User: The target is a GNAT family acetyltransferase from Actinomycetes.

Target sequence: MHDENRRAVADVAPLDDQRRYVPALAARYLLLSLREGIWHSMAVCADDTVVGHIMWGRDEDGSYWLGGTMIDGTEQGKGVGRAAVRTLMEWPAQHEGCQELRLSYHPDNAVAARLYASVGFQPTTVSSGDEVVASLSVLDGHPKALNSPSP

Starting minibinder: MEYIEKYRRESDDGDLTYWEFRYGDLLFVIVRFEGETVVLVINETEDGSEFLLLVELSGEFEDIEEIVEKALRRLRRR

A model of the two together, with the target as the first chain:
């Protein structure tokens, strides 16, 4: 992530009522990804404007975790978060070795729950702290993406 | 630029086009879905994949090279 993007991402903030479930600023996710080598933070942009953060990481079993998804409160409701997640879901479907996508969110965070359900994530019985872990099978989430033509 | 891999798949939920374009160690994943264009930029090295940037691009595009150039400019800003 370039320095200009990193500075803009650090100031990304959720809506005030969402701060019960997520950090006050995306800067916390940037610090987490610097400390934990499996996480890769990305700026989420709408054209030339940084509007959010998302991070992505590969687990020991070859599954991928989506984390730190935050769209600035002034940019929420425009679909950019859903579009970003959908795009990230397509990459693992085209790469061998990935069988499952995972994420977690606080069960009372209705915005997150609706977003992830809308792209096919299913909550599981597993918890990560006080968050619900949800998952998506790569084969089931994208029927034709897994059978795309070989180069 | 070395070469580009591109392919398309149809989805029951709508038109989805998935394209890959490689430029050195950079992989550009381009997904178009119902008029939305999103680019995921990944640095792929022998050590693995580093995910750098997601850009939703507005407007209409004539070809993949135009999309890649726009994402490259955003990636290279300081």
């Amino acid at each position: 992530m370039h320095d200009e993007n990193r500075r803009a991402v650090a100031d990304v903030a959720p809506l005030d009522d969402q701060r019960r479930y997520v950090p006050a600023l995306a800067a916390r996710y940037l610090l987490l990804s610097l400390r934990e080598g499996i996480w890769h933070s990305m700026a989420v942009c709408a054209d030339d404007t940084v509007v959010g953060h998302i991070m992505w990481g590969r687990d020991e079993d070859g599954s991928y975790w989506l984390g730190g998804t935050m769209i600035d409160g002034t940019e929420q409701g425009k679909g950019v978060g859903r579009a970003a997640v959908r795009t990230l879901m397509e990459w693992p479907a085209q790469h061998e070795g990935c069988q499952e996508l995972r994420l977690s969110y606080h069960p009372d965070n209705a915005v997150a729950a609706r977003l992830y359900a809308s792209v096919g994530f299913q909550p599981t019985t597993v918890s990560s702290g006080d968050e619900v872990v949800a998952s998506l099978s790569v084969l089931d989430g994208h029927p034709k993406a897994l059978n795309s033509p070989s180069p | 630029m070395e070469y580009i891999e591109k392919y398309r798949r149809e989805s029951d939920d709508g038109d989805l086009t998935y394209w890959e374009f490689r430029y050195g160690d950079l992989l550009f994943v381009i997904v178009r879905f119902e008029g939305e264009t999103v680019v995921l930029v990944i640095n792929e090295t022998e050590d693995g994949s580093e995910f750098l940037l997601l850009v939703e691009l507005s407007g209409e595009f004539e070809d993949i090279e135009e999309i890649v150039e726009k994402a490259l400019r955003r990636l290279r800003r300081r």

Advisor: Every structure here, and every gain, loss or lack of change, is computed rather than measured.

User: Binder L40, in strand 4, rests against target L88 and W91. What does L40->Y do?

Advisor: It is expected to reduce affinity sharply. No reliable bound arrangement emerges, so the new contacts are unknown. Tyrosine may be too bulky or polar for this hydrophobic spot.

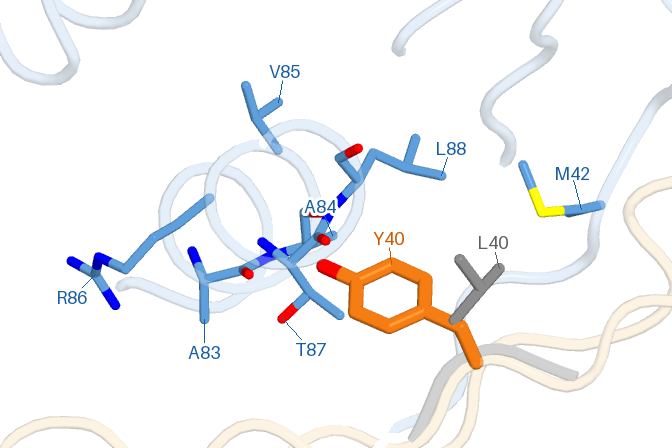
L40->Y, overlaid on the earlier pose near target M42, T87 and L88, with the old side chain gray, the new one orange and target residues blue. Here and below, any dashes link polar atoms that lie close in one sampled model; the discussion ignores those that don't recur across predictions.

User: In strand 5, binder E56 touches target V80 and makes backbone hydrogen bonds with target C45 and D47. What about E56->V?

Advisor: This is predicted to be advantageous, and it becomes the incumbent. Valine keeps the backbone bonds and leans on target A83. It probably helps by replacing a charge beside nonpolar residues with a side chain that favors strands.

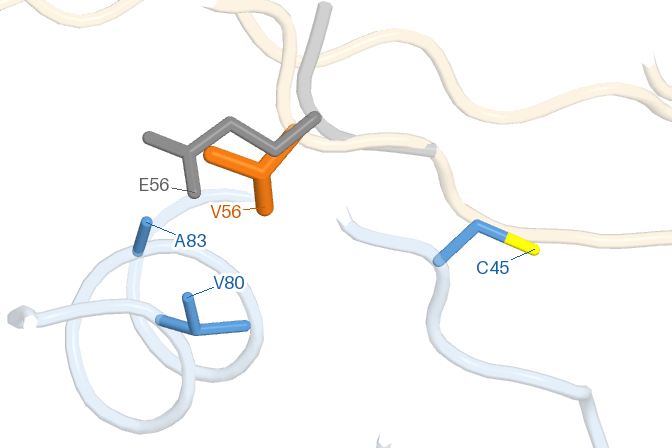
E56->V beside target C45, V80 and A83.

User: Binder F33 contacts target A83 and R86, and binder F51 meets target M42, W56 and W91. How does F33->W/F51->L fare?

Advisor: The pair is predicted to be tolerated, without displacing the incumbent. Tryptophan retains only target R86, while leucine keeps the partners of phenylalanine. Position 51 may not need a ring, though the edits could offset each other.

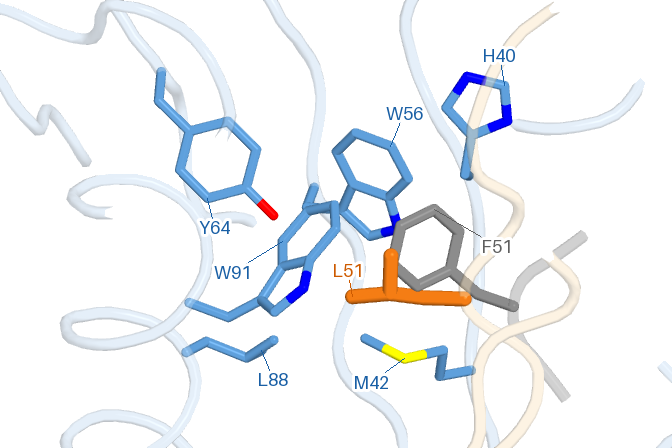
F51->L among target M42, W56 and W91.

User: Binder Y18, in strand 2, lies against target E90 and Q94. And Y18->L?

Advisor: No real change in affinity is expected. Leucine only grazes those residues, suggesting that close contact here is not essential.

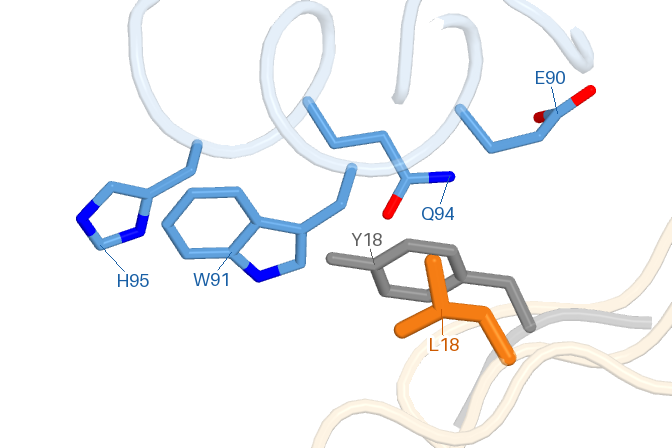
Y18->L near target E90 and Q94.

User: Binder loop residue E34 forms a salt bridge with target R82. What happens with E34->R?

Advisor: The charge reversal is predicted to be tolerated. Arginine finds no lasting partner, so the bridge seems to contribute little.

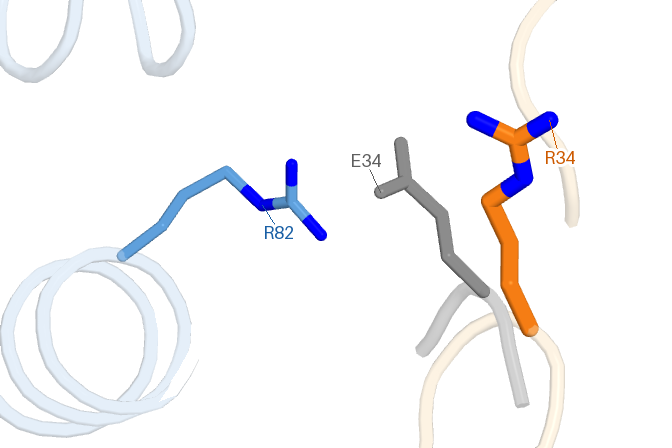
E34->R near target R82.

User: Binder L54, in strand 5, touches target A84 and pairs its backbone with target A43 and C45. What about L54->M?

Advisor: Affinity is expected to hold steady. Methionine keeps those contacts and reaches target T87, apparently a comparable hydrophobic filling.

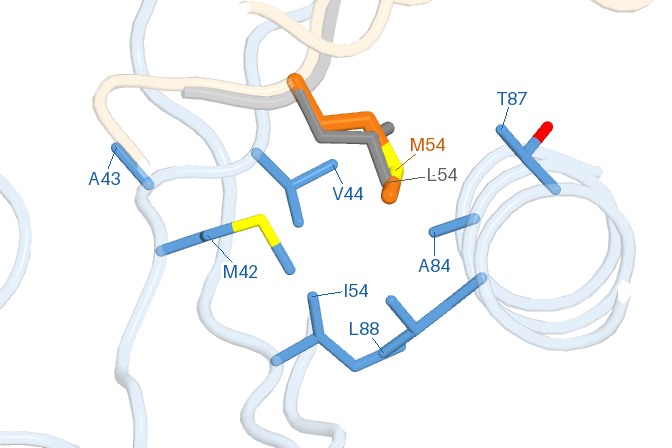
L54->M among target A43, A84 and T87.

User: In the binder's helix, R74 hydrogen bonds to target N5 and the backbone of target D48, and lies against target C45 and D48. What does R74->Q do?

Advisor: The predicted effect is neutral. Glutamine touches and hydrogen bonds to target D48 alone, so the positive charge looks dispensable.

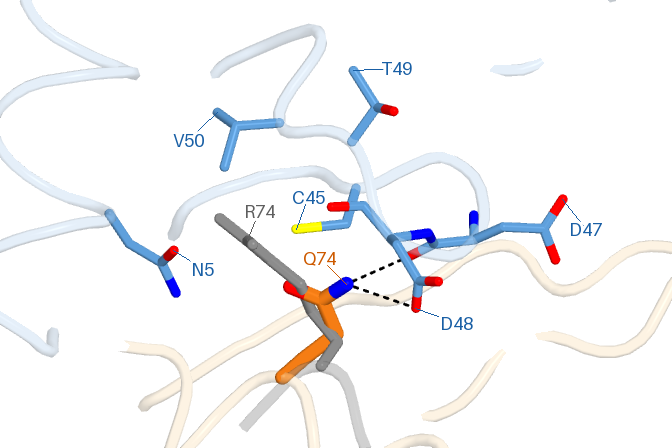
R74->Q near target N5, C45 and D48.

User: And R74->K, from the same starting contacts?

Advisor: Lysine is also predicted to be tolerated. It preserves the contacts with target C45 and D48 but loses target N5, which suggests that bond matters little.

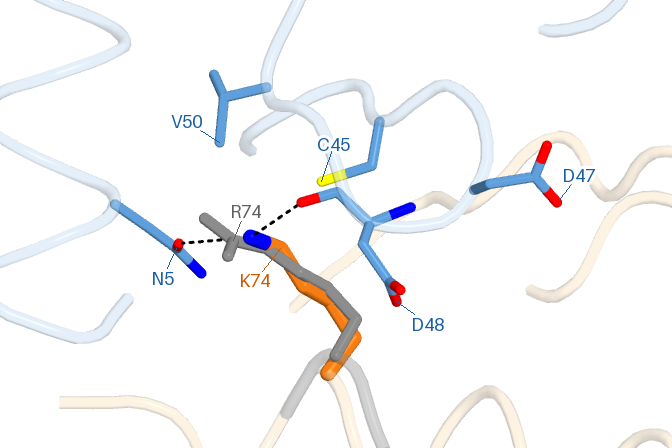
R74->K beside target N5, C45 and D48.

User: Binder V56 touches target A83 and pairs with the backbone of target C45 and D47. How about V56->I?

Advisor: This is expected to leave affinity about the same. Isoleucine keeps everything and adds target V80. Either branched hydrophobic residue seems sufficient.

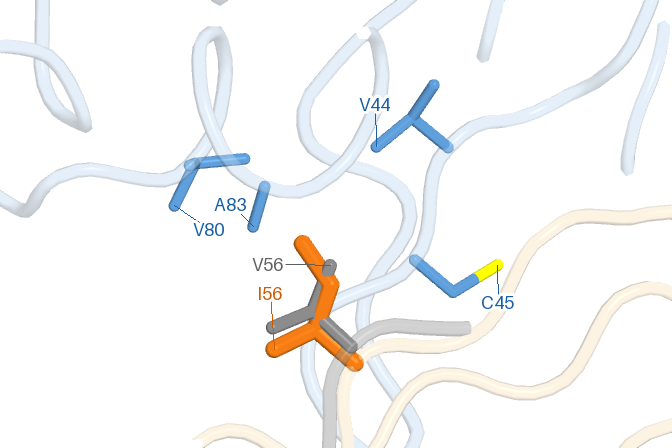
V56->I beside target C45, V80 and A83.

User: Back at binder L54, against target A84 and paired with target A43 and C45, what does L54->K do?

Advisor: It is predicted to be severely damaging, and the complex cannot be modelled with confidence. Since methionine fits, the likely problem is a charge buried in a nonpolar site.

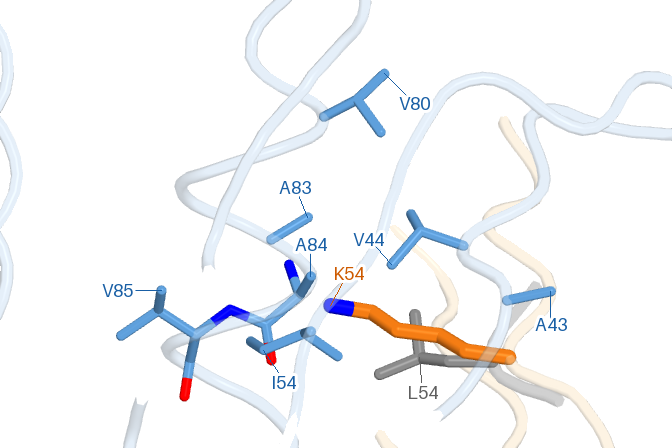
L54->K, overlaid on the earlier pose near target A43, V44 and A84.

User: Binder E50, in strand 5, hydrogen bonds to the backbone of target M1. What about E50->Q?

Advisor: Little difference in affinity is expected. Glutamine merely brushes target M1, so neither the bond nor the negative charge appears essential.

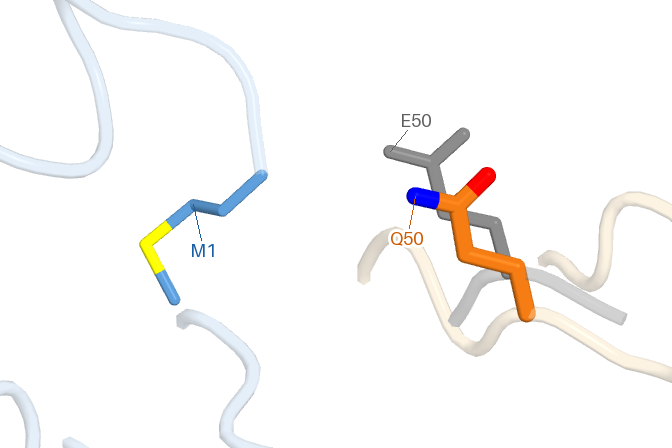
E50->Q near target M1.

User: Binder E10, in strand 1, has no persistent target contact. And E10->H?

Advisor: It is predicted to be tolerated. Histidine also stays clear of the target, probably explaining the indifference. Elsewhere, a salt bridge from binder E36 to target R86 replaces the one from binder E34 to target R82.

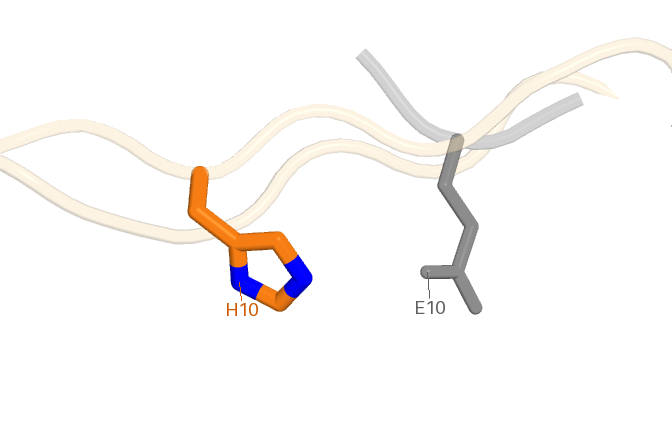
E10->H, with the old binder overlaid on the new pose and no target residue close enough to draw.

User: Binder V29, in strand 3, grazes target W91, and R78, at the binder's end, grazes target E4. What does V29->L/R78->Q do?

Advisor: Together they are expected to enhance affinity, giving a new incumbent. Leucine presses against target E90 and W91, while glutamine has no stable partner. Binder L27 also gains contact with target W91 as binder L40 loses it. Better coverage of that tryptophan is a plausible reason, but neither edit is tested alone.

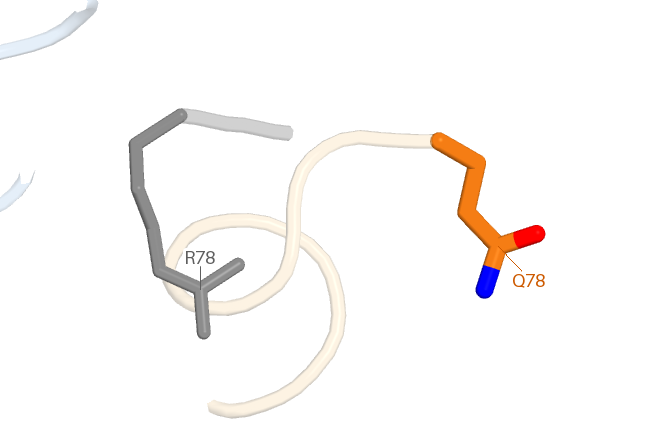
R78->Q, with the old binder overlaid on the new pose and no target residue within drawing range.

User: Binder E50 now only skims target M1. What about E50->R?

Advisor: That is expected to reduce affinity. Arginine makes no sustained contact, and binder L54 loses target T87. Because glutamine is tolerated earlier, added positive charge or bulk is a likelier cause than the missing acid.

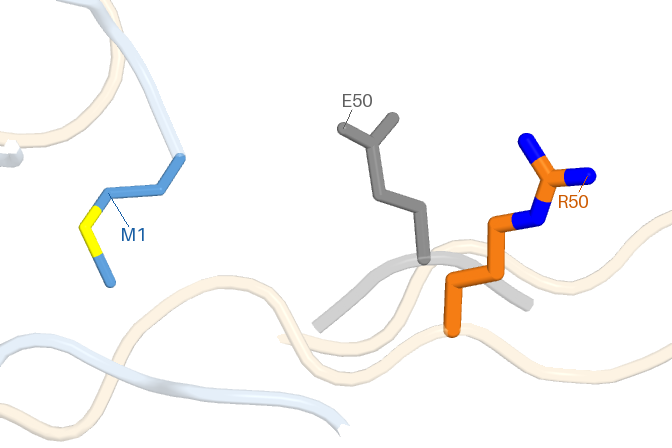
E50->R near target M1.

User: Binder Y18 currently rests on target Q94. How does Y18->F fare?

Advisor: The edit is predicted to be damaging. Phenylalanine touches target E90 and Q94, but binder E20 loses its hydrogen bond to target H95, and binder L27 loses target W91. Those shifts may matter. The missing hydroxyl is an incomplete explanation, since the tolerated leucine lacks it too.

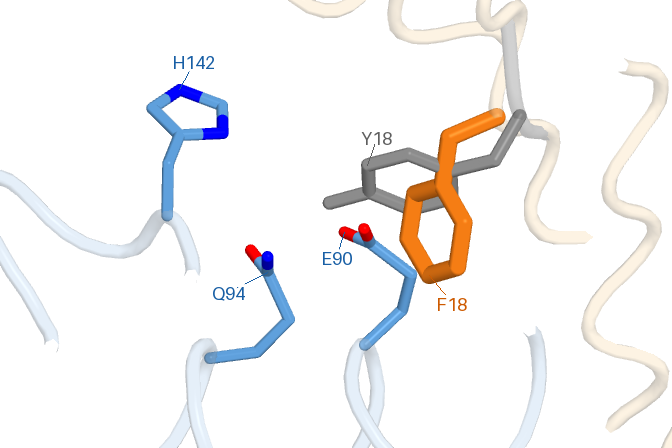
Y18->F near target E90, Q94 and H142.

User: Binder L16, in strand 2, lightly touches target R86 and E90, and binder E34 bridges to target R82. What about L16->I/E34->N?

Advisor: This variant is expected to reduce affinity. Isoleucine keeps the same faint contacts, and asparagine loses the bridge. E34->R loses it without a predicted penalty, so the contacts do not explain this result, and neither edit can be singled out.

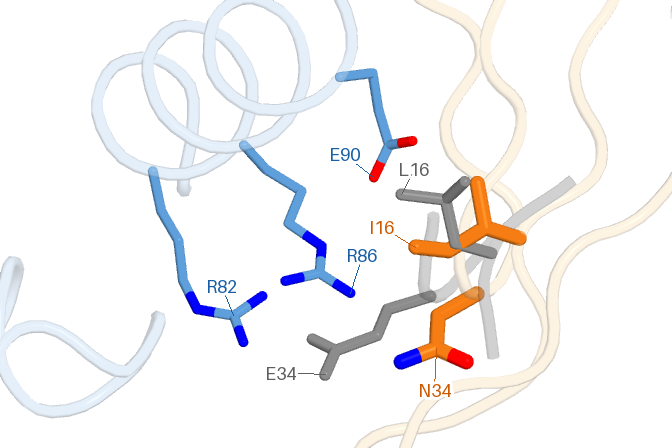
L16->I/E34->N near target R82, R86 and E90.

User: Binder R74 still hydrogen bonds to target N5 and D48 and lies against target C45 and D48. What does R74->I do?

Advisor: Isoleucine is predicted to be advantageous and joins the incumbent. It gives up those contacts and sits against target D47, while binder L53 gains target C45 and the backbone of binder Q78 bonds to target H2. As glutamine and lysine bring no gain, a compact nonpolar residue may let the helix settle better.

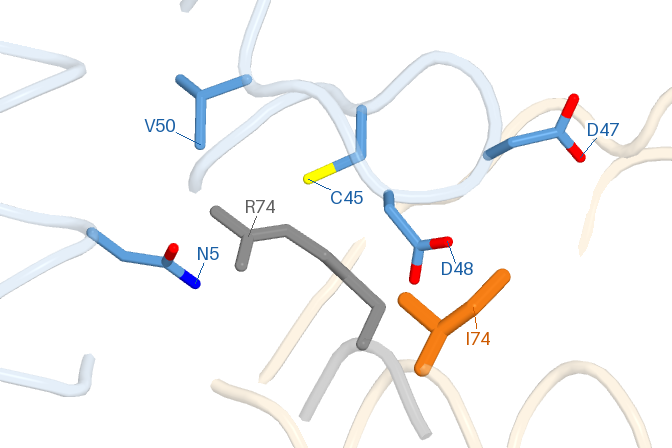
R74->I near target C45, D47 and D48.

User: Which design is best overall, and what does this target want?

Advisor: The best carries V29->L/E56->V/R74->I/R78->Q. It is expected to enhance affinity greatly over the start, and its interface is modelled with confidence.

Final sequence: MEYIEKYRRESDDGDLTYWEFRYGDLLFLIVRFEGETVVLVINETEDGSEFLLLVVLSGEFEDIEEIVEKALRILRRQ

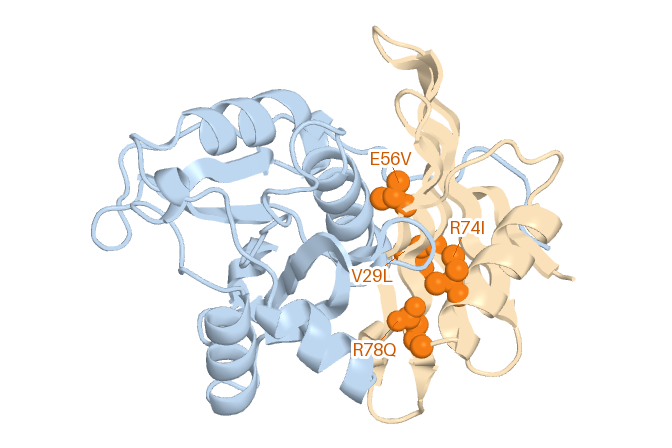
The final complex, with the target pale blue, the binder pale orange and side chains that differ from the start as orange spheres.

The predictions favor an edge strand in which binder positions 54 and 56 pair with the backbone of target A43, C45 and D47. Both suit hydrophobic side chains: leucine or methionine at 54, valine or isoleucine at 56. They also favor a nonpolar sheet face, with binder L27, L29, I42 and F51 around target W91, and binder V31 and V38 against target T87. At binder position 74, isoleucine outperforms the polar residues tried.

Individual polar contacts at the rim, such as the bridge from binder E34, look less important. In the binder, the predictions disfavor tyrosine at 40 and lysine at 54 most strongly, followed by arginine at 50, phenylalanine at 18 and the combination L16->I/E34->N.